Side-chain swaps in a nanobody designed against a NERD domain-containing protein

The target was a NERD domain-containing protein from Pseudomonadota. Its binding site consisted mostly of loops, with smaller contributions from helix and strand residues.

Target sequence: MNFLDNQCQTGPFRHIQFGLCDNQDSKAAYIDLFDKERWLATVENPNGRDITFTAIDKCVVKDDEAENQKRCDCMLITNQQLYLVELKDWGRGGWQKRSIQQLESTIELLKAAHGEEFLSNYKPKKAYVCNIKKSPFFKPELNIKNHFYKNHKFRLYIQTTIQIP

The binder was a nanobody (VHH) of 118 residues, with this starting sequence: EVQLVESGGGLVQPGGSLRLSCAASGFTFSNYNMSWVRQAPGKGLEWIGRIFGNGDTDYNPSLKSLVTISRDNSKNTLYLQMNSLRAEDTATYYCARFGNASGGLDYWGQGTTVTVSS

Co-folded model of the target and the binder:
Amino acid sequence: MNFLDNQCQTGPFRHIQFGLCDNQDSKAAYIDLFDKERWLATVENPNGRDITFTAIDKCVVKDDEAENQKRCDCMLITNQQLYLVELKDWGRGGWQKRSIQQLESTIELLKAAHGEEFLSNYKPKKAYVCNIKKSPFFKPELNIKNHFYKNHKFRLYIQTTIQIP
Amino acid sequence: EVQLVESGGGLVQPGGSLRLSCAASGFTFSNYNMSWVRQAPGKGLEWIGRIFGNGDTDYNPSLKSLVTISRDNSKNTLYLQMNSLRAEDTATYYCARFGNASGGLDYWGQGTTVTVSS
């Protein structure tokens, strides 16, 4: 399991705006530049940073290697920052908790594959739950965000817009 | 093309101080964290520390009291200040760039040699 496998990477992208997509099928997540109706998350890159996209589910983490291990859809790396992203286009009760568990499991897989030192090279580290079928600015309880940061050193966001500074 | 060029090495007496520079070109300097690494004669590489684009630093705990890393993003220059130098600090000193996507030190300078001797 190699989160730095260039076969799972696309980029760098310098576009001011683009989408993260997941067709909810047997294929990995991908980037789209043109068809906003497909975007489950919008990446805003007003300063034109170099952004590398990594497909995690169904690329870095293959179904036959880690069956039953939760994992998020993708990762963005840019300008000394690391972003984990879970994409949703439907949610029944518990979708927030399940999505947070997918992000937490991905963090543990990153540590297992590359060591804790790998993550220390990125400041800040952010985790996004992007559910296009829910409010764009769903606000999790403050204790959930604080707990996630305390345990993982990632800042948790539940929103469909990813802001690259 | 990415280039890193160290300078400022030389002979220094024990207890002395020295400032090394690393001139960077071929990339947007402020977008990368940068490291200093040294190699004493006949020894392996020793990581000294790193500095992020915003100026935040992390150091090898064994060297933290002896070194200061700084950068000037407007001059594309990385610095290493060393104080209270001892013979064991004799080494070739390298600057290196952390590749954001590769997850490791991807470009290295040729190094500058520091000799601490009376």

All structures and binding effects described here were predicted by computation, not measured in the laboratory. Residues are numbered sequentially along each chain, not by an antibody scheme. Each variant carried one swap in the binder and was compared with the running best from which it was made, initially the starting design.

Variant 1. S102F placed a large aromatic ring in CDR3, where the serine had only grazed target L4. With S102F, the predicted affinity of the binder for the target fell sharply, and the starting design remained the running best. The variant could not be placed on the target with confidence, so its contacts were unknown. The position may have had too little room for phenylalanine.

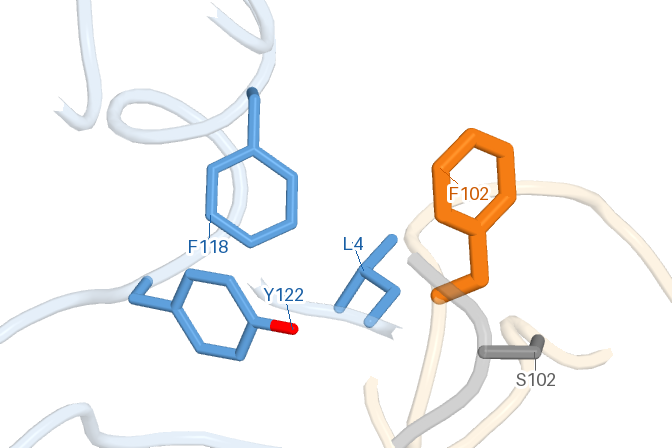
S102F is shown with the old side chain in gray, the new one in orange, and target L4, F118 and Y122 in blue. Dashes in these pictures mark polar contacts in a single prediction; the discussion ignores those that don't recur across predictions.

Variant 2. N54D exchanged an amide for a similarly sized carboxylate in CDR2, where the asparagine had made no consistent contact with the target. The swap was classified as affinity-enhancing in the prediction and was carried forward. D54 formed a salt bridge with target K123. The gain probably came from placing a negative charge within reach of this lysine without adding bulk.

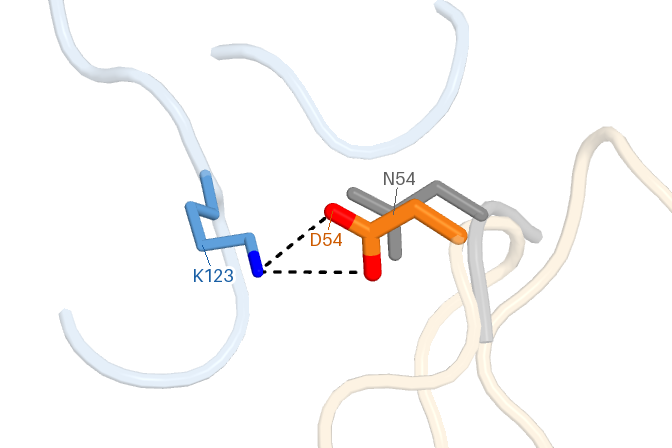
N54D is shown with target K123.

Variant 3. A101K introduced a long, positively charged side chain in CDR3, where the alanine had rested against target T52. The swap appeared to hurt predicted binding severely and was dropped. No reliable model of the complex emerged. A space suited to a methyl group may have been unable to hold lysine or keep its charge exposed to water.

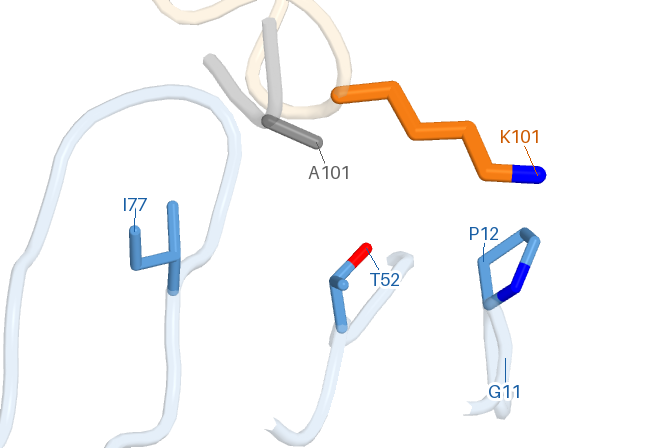
A101K is shown with target G11, P12, T52 and I77.

Variant 4. A101G removed the methyl group from the same alanine, which lay against target T52. This amounted to a large downgrade in modelled binding, and A101 was retained. G101 made a backbone hydrogen bond to target Q9 but did not pack against T52. Together with the lysine result, this suggested a need for a small side chain that filled the space, although the flexibility of glycine may also have been costly.

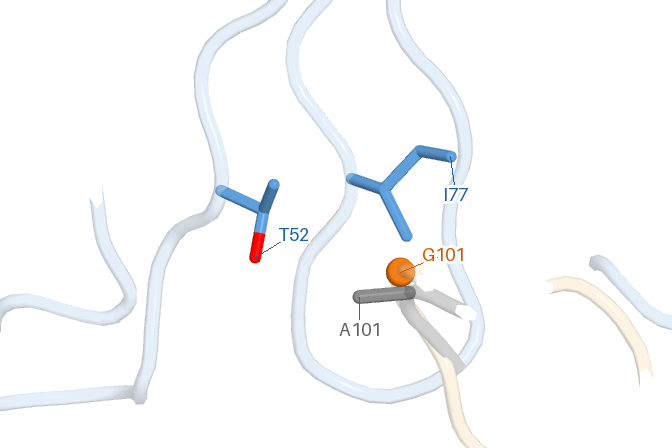
A101G is shown with target T52 and I77.

Variant 5. F98G deleted a CDR3 aromatic side chain that had leaned on target N121 and Y122. Engineered into the running best, the swap greatly loosened predicted binding and was not kept. The binding arrangement could not be modelled with confidence. The ring had probably supplied a broad packing surface, and it may also have supported the shape of the loop.

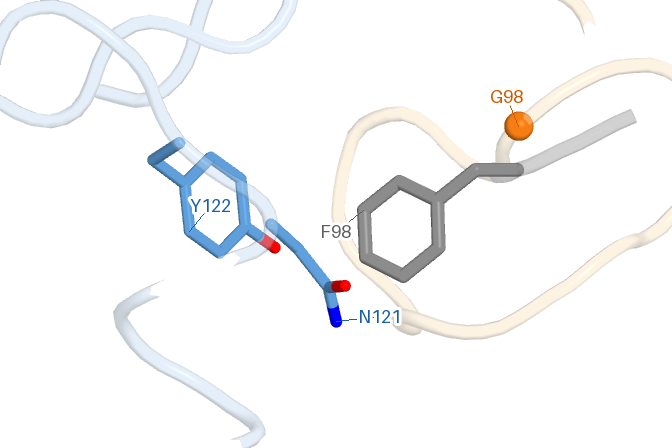
F98G is shown with target N121 and Y122.

Variant 6. S30V put a branched, nonpolar residue in CDR1, where the serine had hydrogen-bonded to target Q80 through its backbone. With S30V, the computed affinity stayed about where it was, and the running best kept its serine. V30 made the same backbone bond. A main-chain contact need not depend on the side chain, which likely explained the tolerance.

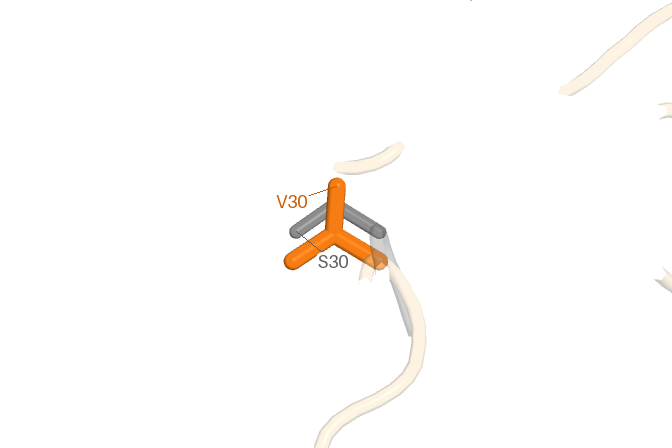
S30V is shown, with no target residue near enough to be drawn.

Variant 7. F52N substituted a small polar amide for a CDR2 ring that had packed against target N121 and K123. The prediction classed this variant as strongly affinity-reducing, and F52 stayed. No dependable placement on the target was obtained. An aromatic ring can cover the hydrocarbon stem of a lysine, and asparagine was presumably too small and polar to do the same.

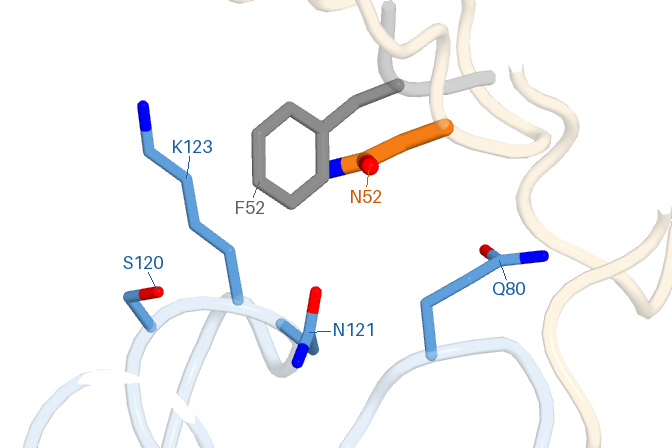
F52N is shown with target Q80, S120, N121 and K123.

Variant 8. N100G removed the side chain of a CDR3 residue whose backbone had hydrogen-bonded to target Y122. The swap appeared to help predicted binding greatly and joined N54D in the running best. The G100 backbone bonded to target N79 as well as Y122. Binder Y32 also gained a hydrogen bond to N79, while binder N31 and G53 lost their backbone bonds to target Q80. Glycine takes little space and permits unusual backbone angles, so it may have let the binder settle more closely around N79.

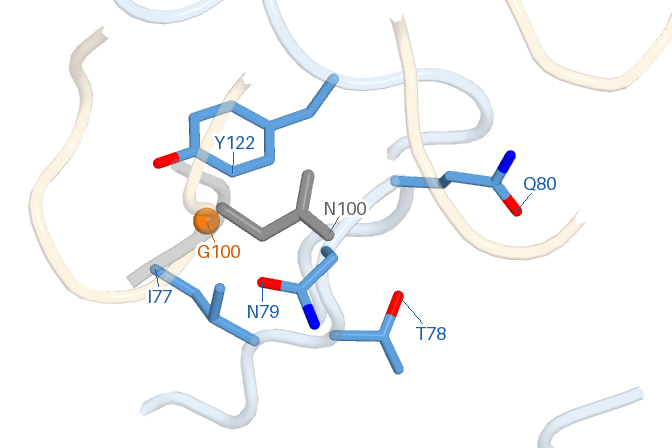
N100G is shown with target I77, T78, N79, Q80 and Y122.

Variant 9. Y32H installed a smaller polar ring in CDR1, where the tyrosine had both packed against and hydrogen-bonded to target N79. This was an essentially neutral swap for modelled binding, and Y32 was retained. H32 reproduced both interactions. Target N79 also gained a backbone-to-backbone hydrogen bond with binder N33 and packing from binder F98, without a clear net benefit. Either ring seemed able to offer a flat surface together with a hydrogen-bonding group.

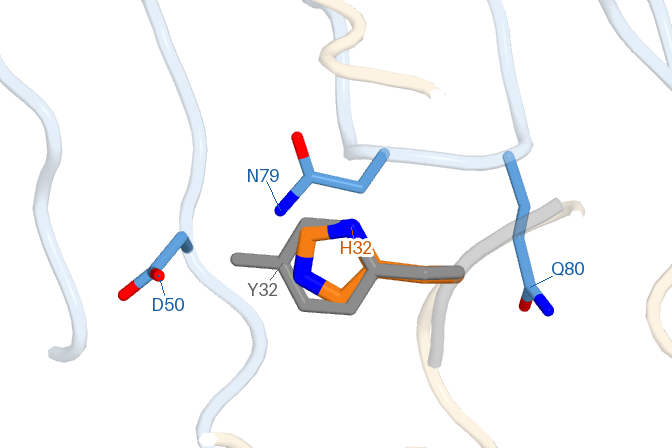
Y32H is shown with target D50, N79 and Q80.

Variant 10. G100H added an imidazole side chain where the glycine backbone had bonded to target N79 and Y122. Introduced into the running best, it markedly loosened predicted binding, and G100 stayed. H100 packed against target I77 and N79 and kept the backbone bond to Y122, but not the one to N79. Elsewhere, binder N31 gained a hydrogen bond to target R49 and packing on N79, and a backbone bond to target Q80 appeared at binder G53 and disappeared at binder S30. Neither histidine nor asparagine at position 100 made the backbone bond to N79, suggesting that a side chain obstructed a fit worth more than the added packing.

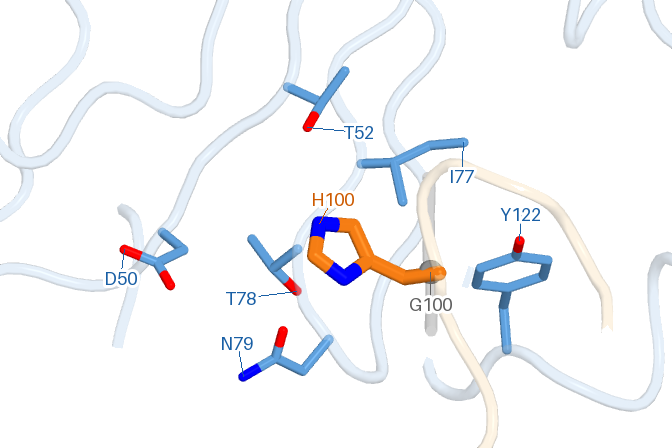
G100H is shown with target D50, T52, I77, T78, N79 and Y122.

Variant 11. N31H placed a ring in CDR1, where the asparagine of the running best only brushed target R49, N79 and Q80. With N31H, the predicted affinity rose, and the swap was carried forward alongside N54D and N100G. H31 packed against R49, and the backbone of binder Y32 gained a hydrogen bond to Q80. The imidazole probably gave the arginine a broader surface to lie against, which may also have steadied the neighbouring backbone.

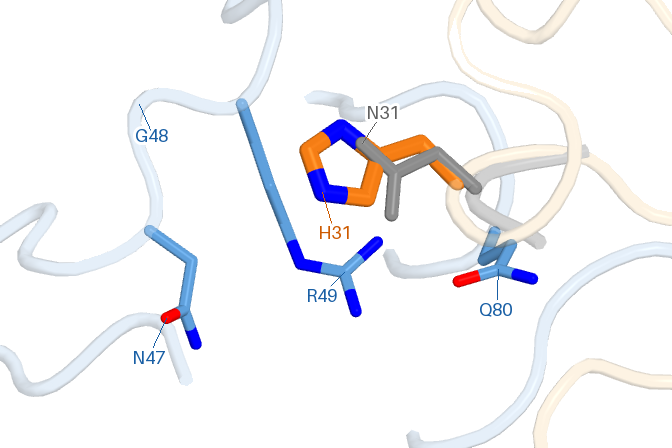
N31H is shown with target N47, G48, R49 and Q80.

Variant 12. S102G removed the small CDR3 side chain at a position in marginal contact with target L4. The computed classification was approximately affinity-neutral, and S102 was kept. G102 likewise only skimmed L4. The serine side chain apparently contributed little, so the earlier phenylalanine result more likely reflected excess bulk than loss of the hydroxyl.

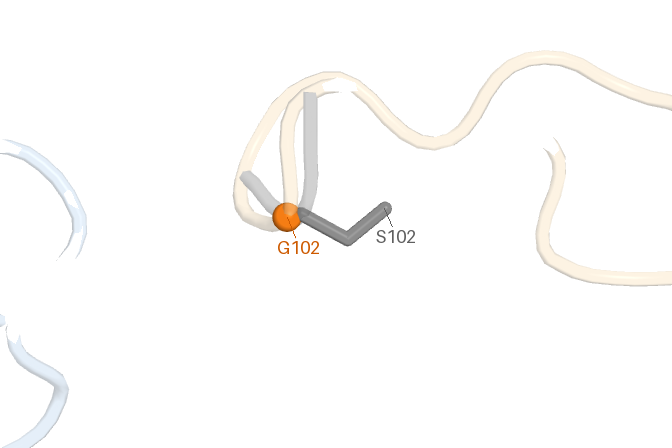
S102G is shown without target residues, as none lay close enough to be drawn.

Variant 13. N33R introduced a long, cationic side chain in CDR1, where the asparagine had packed against target Q80 and hydrogen-bonded to the backbone of target N121. The swap appeared to damage modelled binding badly and was set aside. R33 made a backbone bond to Q80 and still bonded to N121, though no longer to its backbone. Binder G53 gained a backbone bond to Q80, but binder S30 and Y32 lost theirs, and binder R50 lost a hydrogen bond to target S120. Arginine was probably too long to sit between Q80 and N121 without disturbing the surrounding polar network.

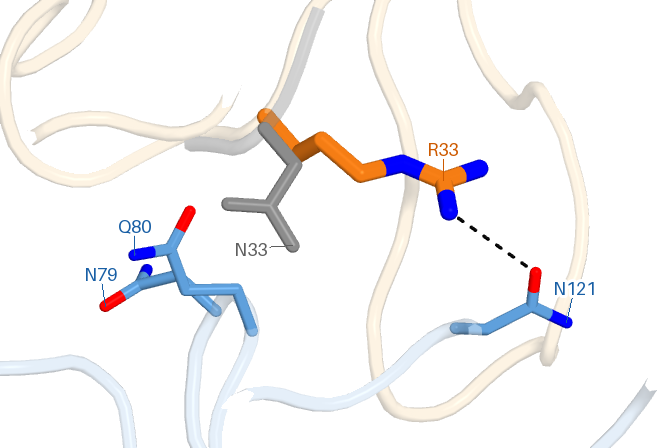
N33R is shown with target N79, Q80 and N121.

Variant 14. H31A cut the histidine that lay against target R49 back to a methyl group. This represented a major downgrade in predicted binding, and H31 remained. A31 made only glancing contact with target R49, N79 and Q80, and the backbone bond from binder Y32 to Q80 disappeared. Both features that had arrived with histidine thus left with it, supporting the inference that the ring sustained them.

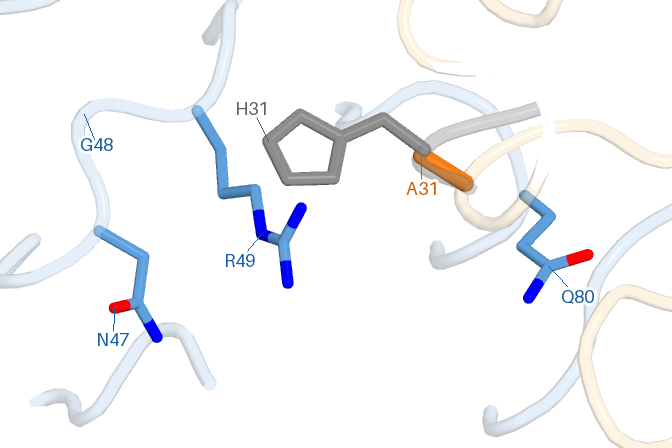
H31A is shown with target N47, G48, R49 and Q80.

Variant 15. G53S added a small hydroxyl-bearing side chain in CDR2, where the glycine had scarcely reached target Q80. Built into the running best, the swap loosened computed binding and was not adopted. S53 formed a hydrogen bond to Q80, while binder Y32 lost its backbone bond to that residue. The serine may have competed with CDR1 for the glutamine, or strained a turn better suited to glycine.

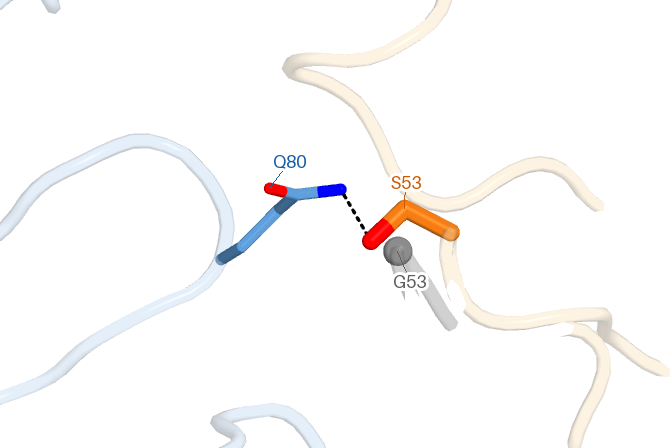
G53S is shown with target Q80.

The best design overall was N31H+N54D+N100G. It was predicted to bind far better than the starting design, and its interface was modelled with confidence.

Final sequence: EVQLVESGGGLVQPGGSLRLSCAASGFTFSHYNMSWVRQAPGKGLEWIGRIFGDGDTDYNPSLKSLVTISRDNSKNTLYLQMNSLRAEDTATYYCARFGGASGGLDYWGQGTTVTVSS

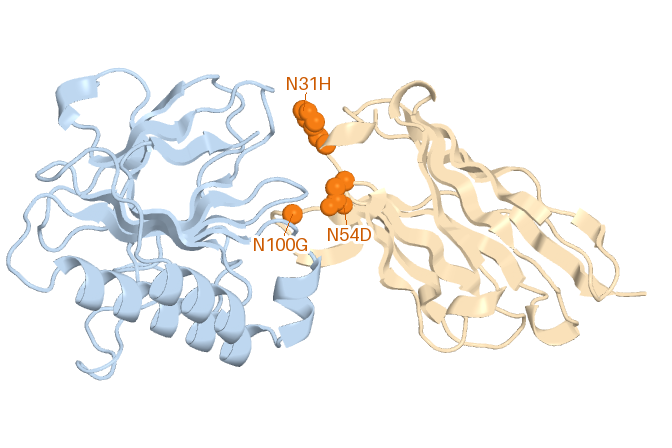
The final complex is shown with the target in pale blue, the binder in pale orange, and the side chains that differ from the start as orange spheres.

Around target S120 to K123, the predictions favored aromatic packing bordered by negative charge. Binder F98 lay against N121 and Y122, and binder F52 against K123, which also formed salt bridges with binder D54 and D56. Binder R50 hydrogen-bonded to S120 and N121, although neither R50 nor D56 was varied.

Around target R49, N79 and Q80, the predictions favored histidine at binder position 31, a hydrogen-bonding ring (tyrosine or histidine) at 32, and the compact asparagine at 33. Position 30, which bonded through its backbone, accepted serine or valine. In CDR3, they favored glycine at 100 for backbone bonds to target N79 and Y122, alanine at 101 against target T52, and a small residue at 102.

The changes to avoid, on these predictions, were removing the rings at binder positions 31, 52 and 98 or the methyl at 101, placing bulky side chains at 33 or 100 to 102, and replacing the glycine at 53 with serine. A new contact was not enough to improve predicted binding, and it had to be weighed against the backbone hydrogen bonds it displaced.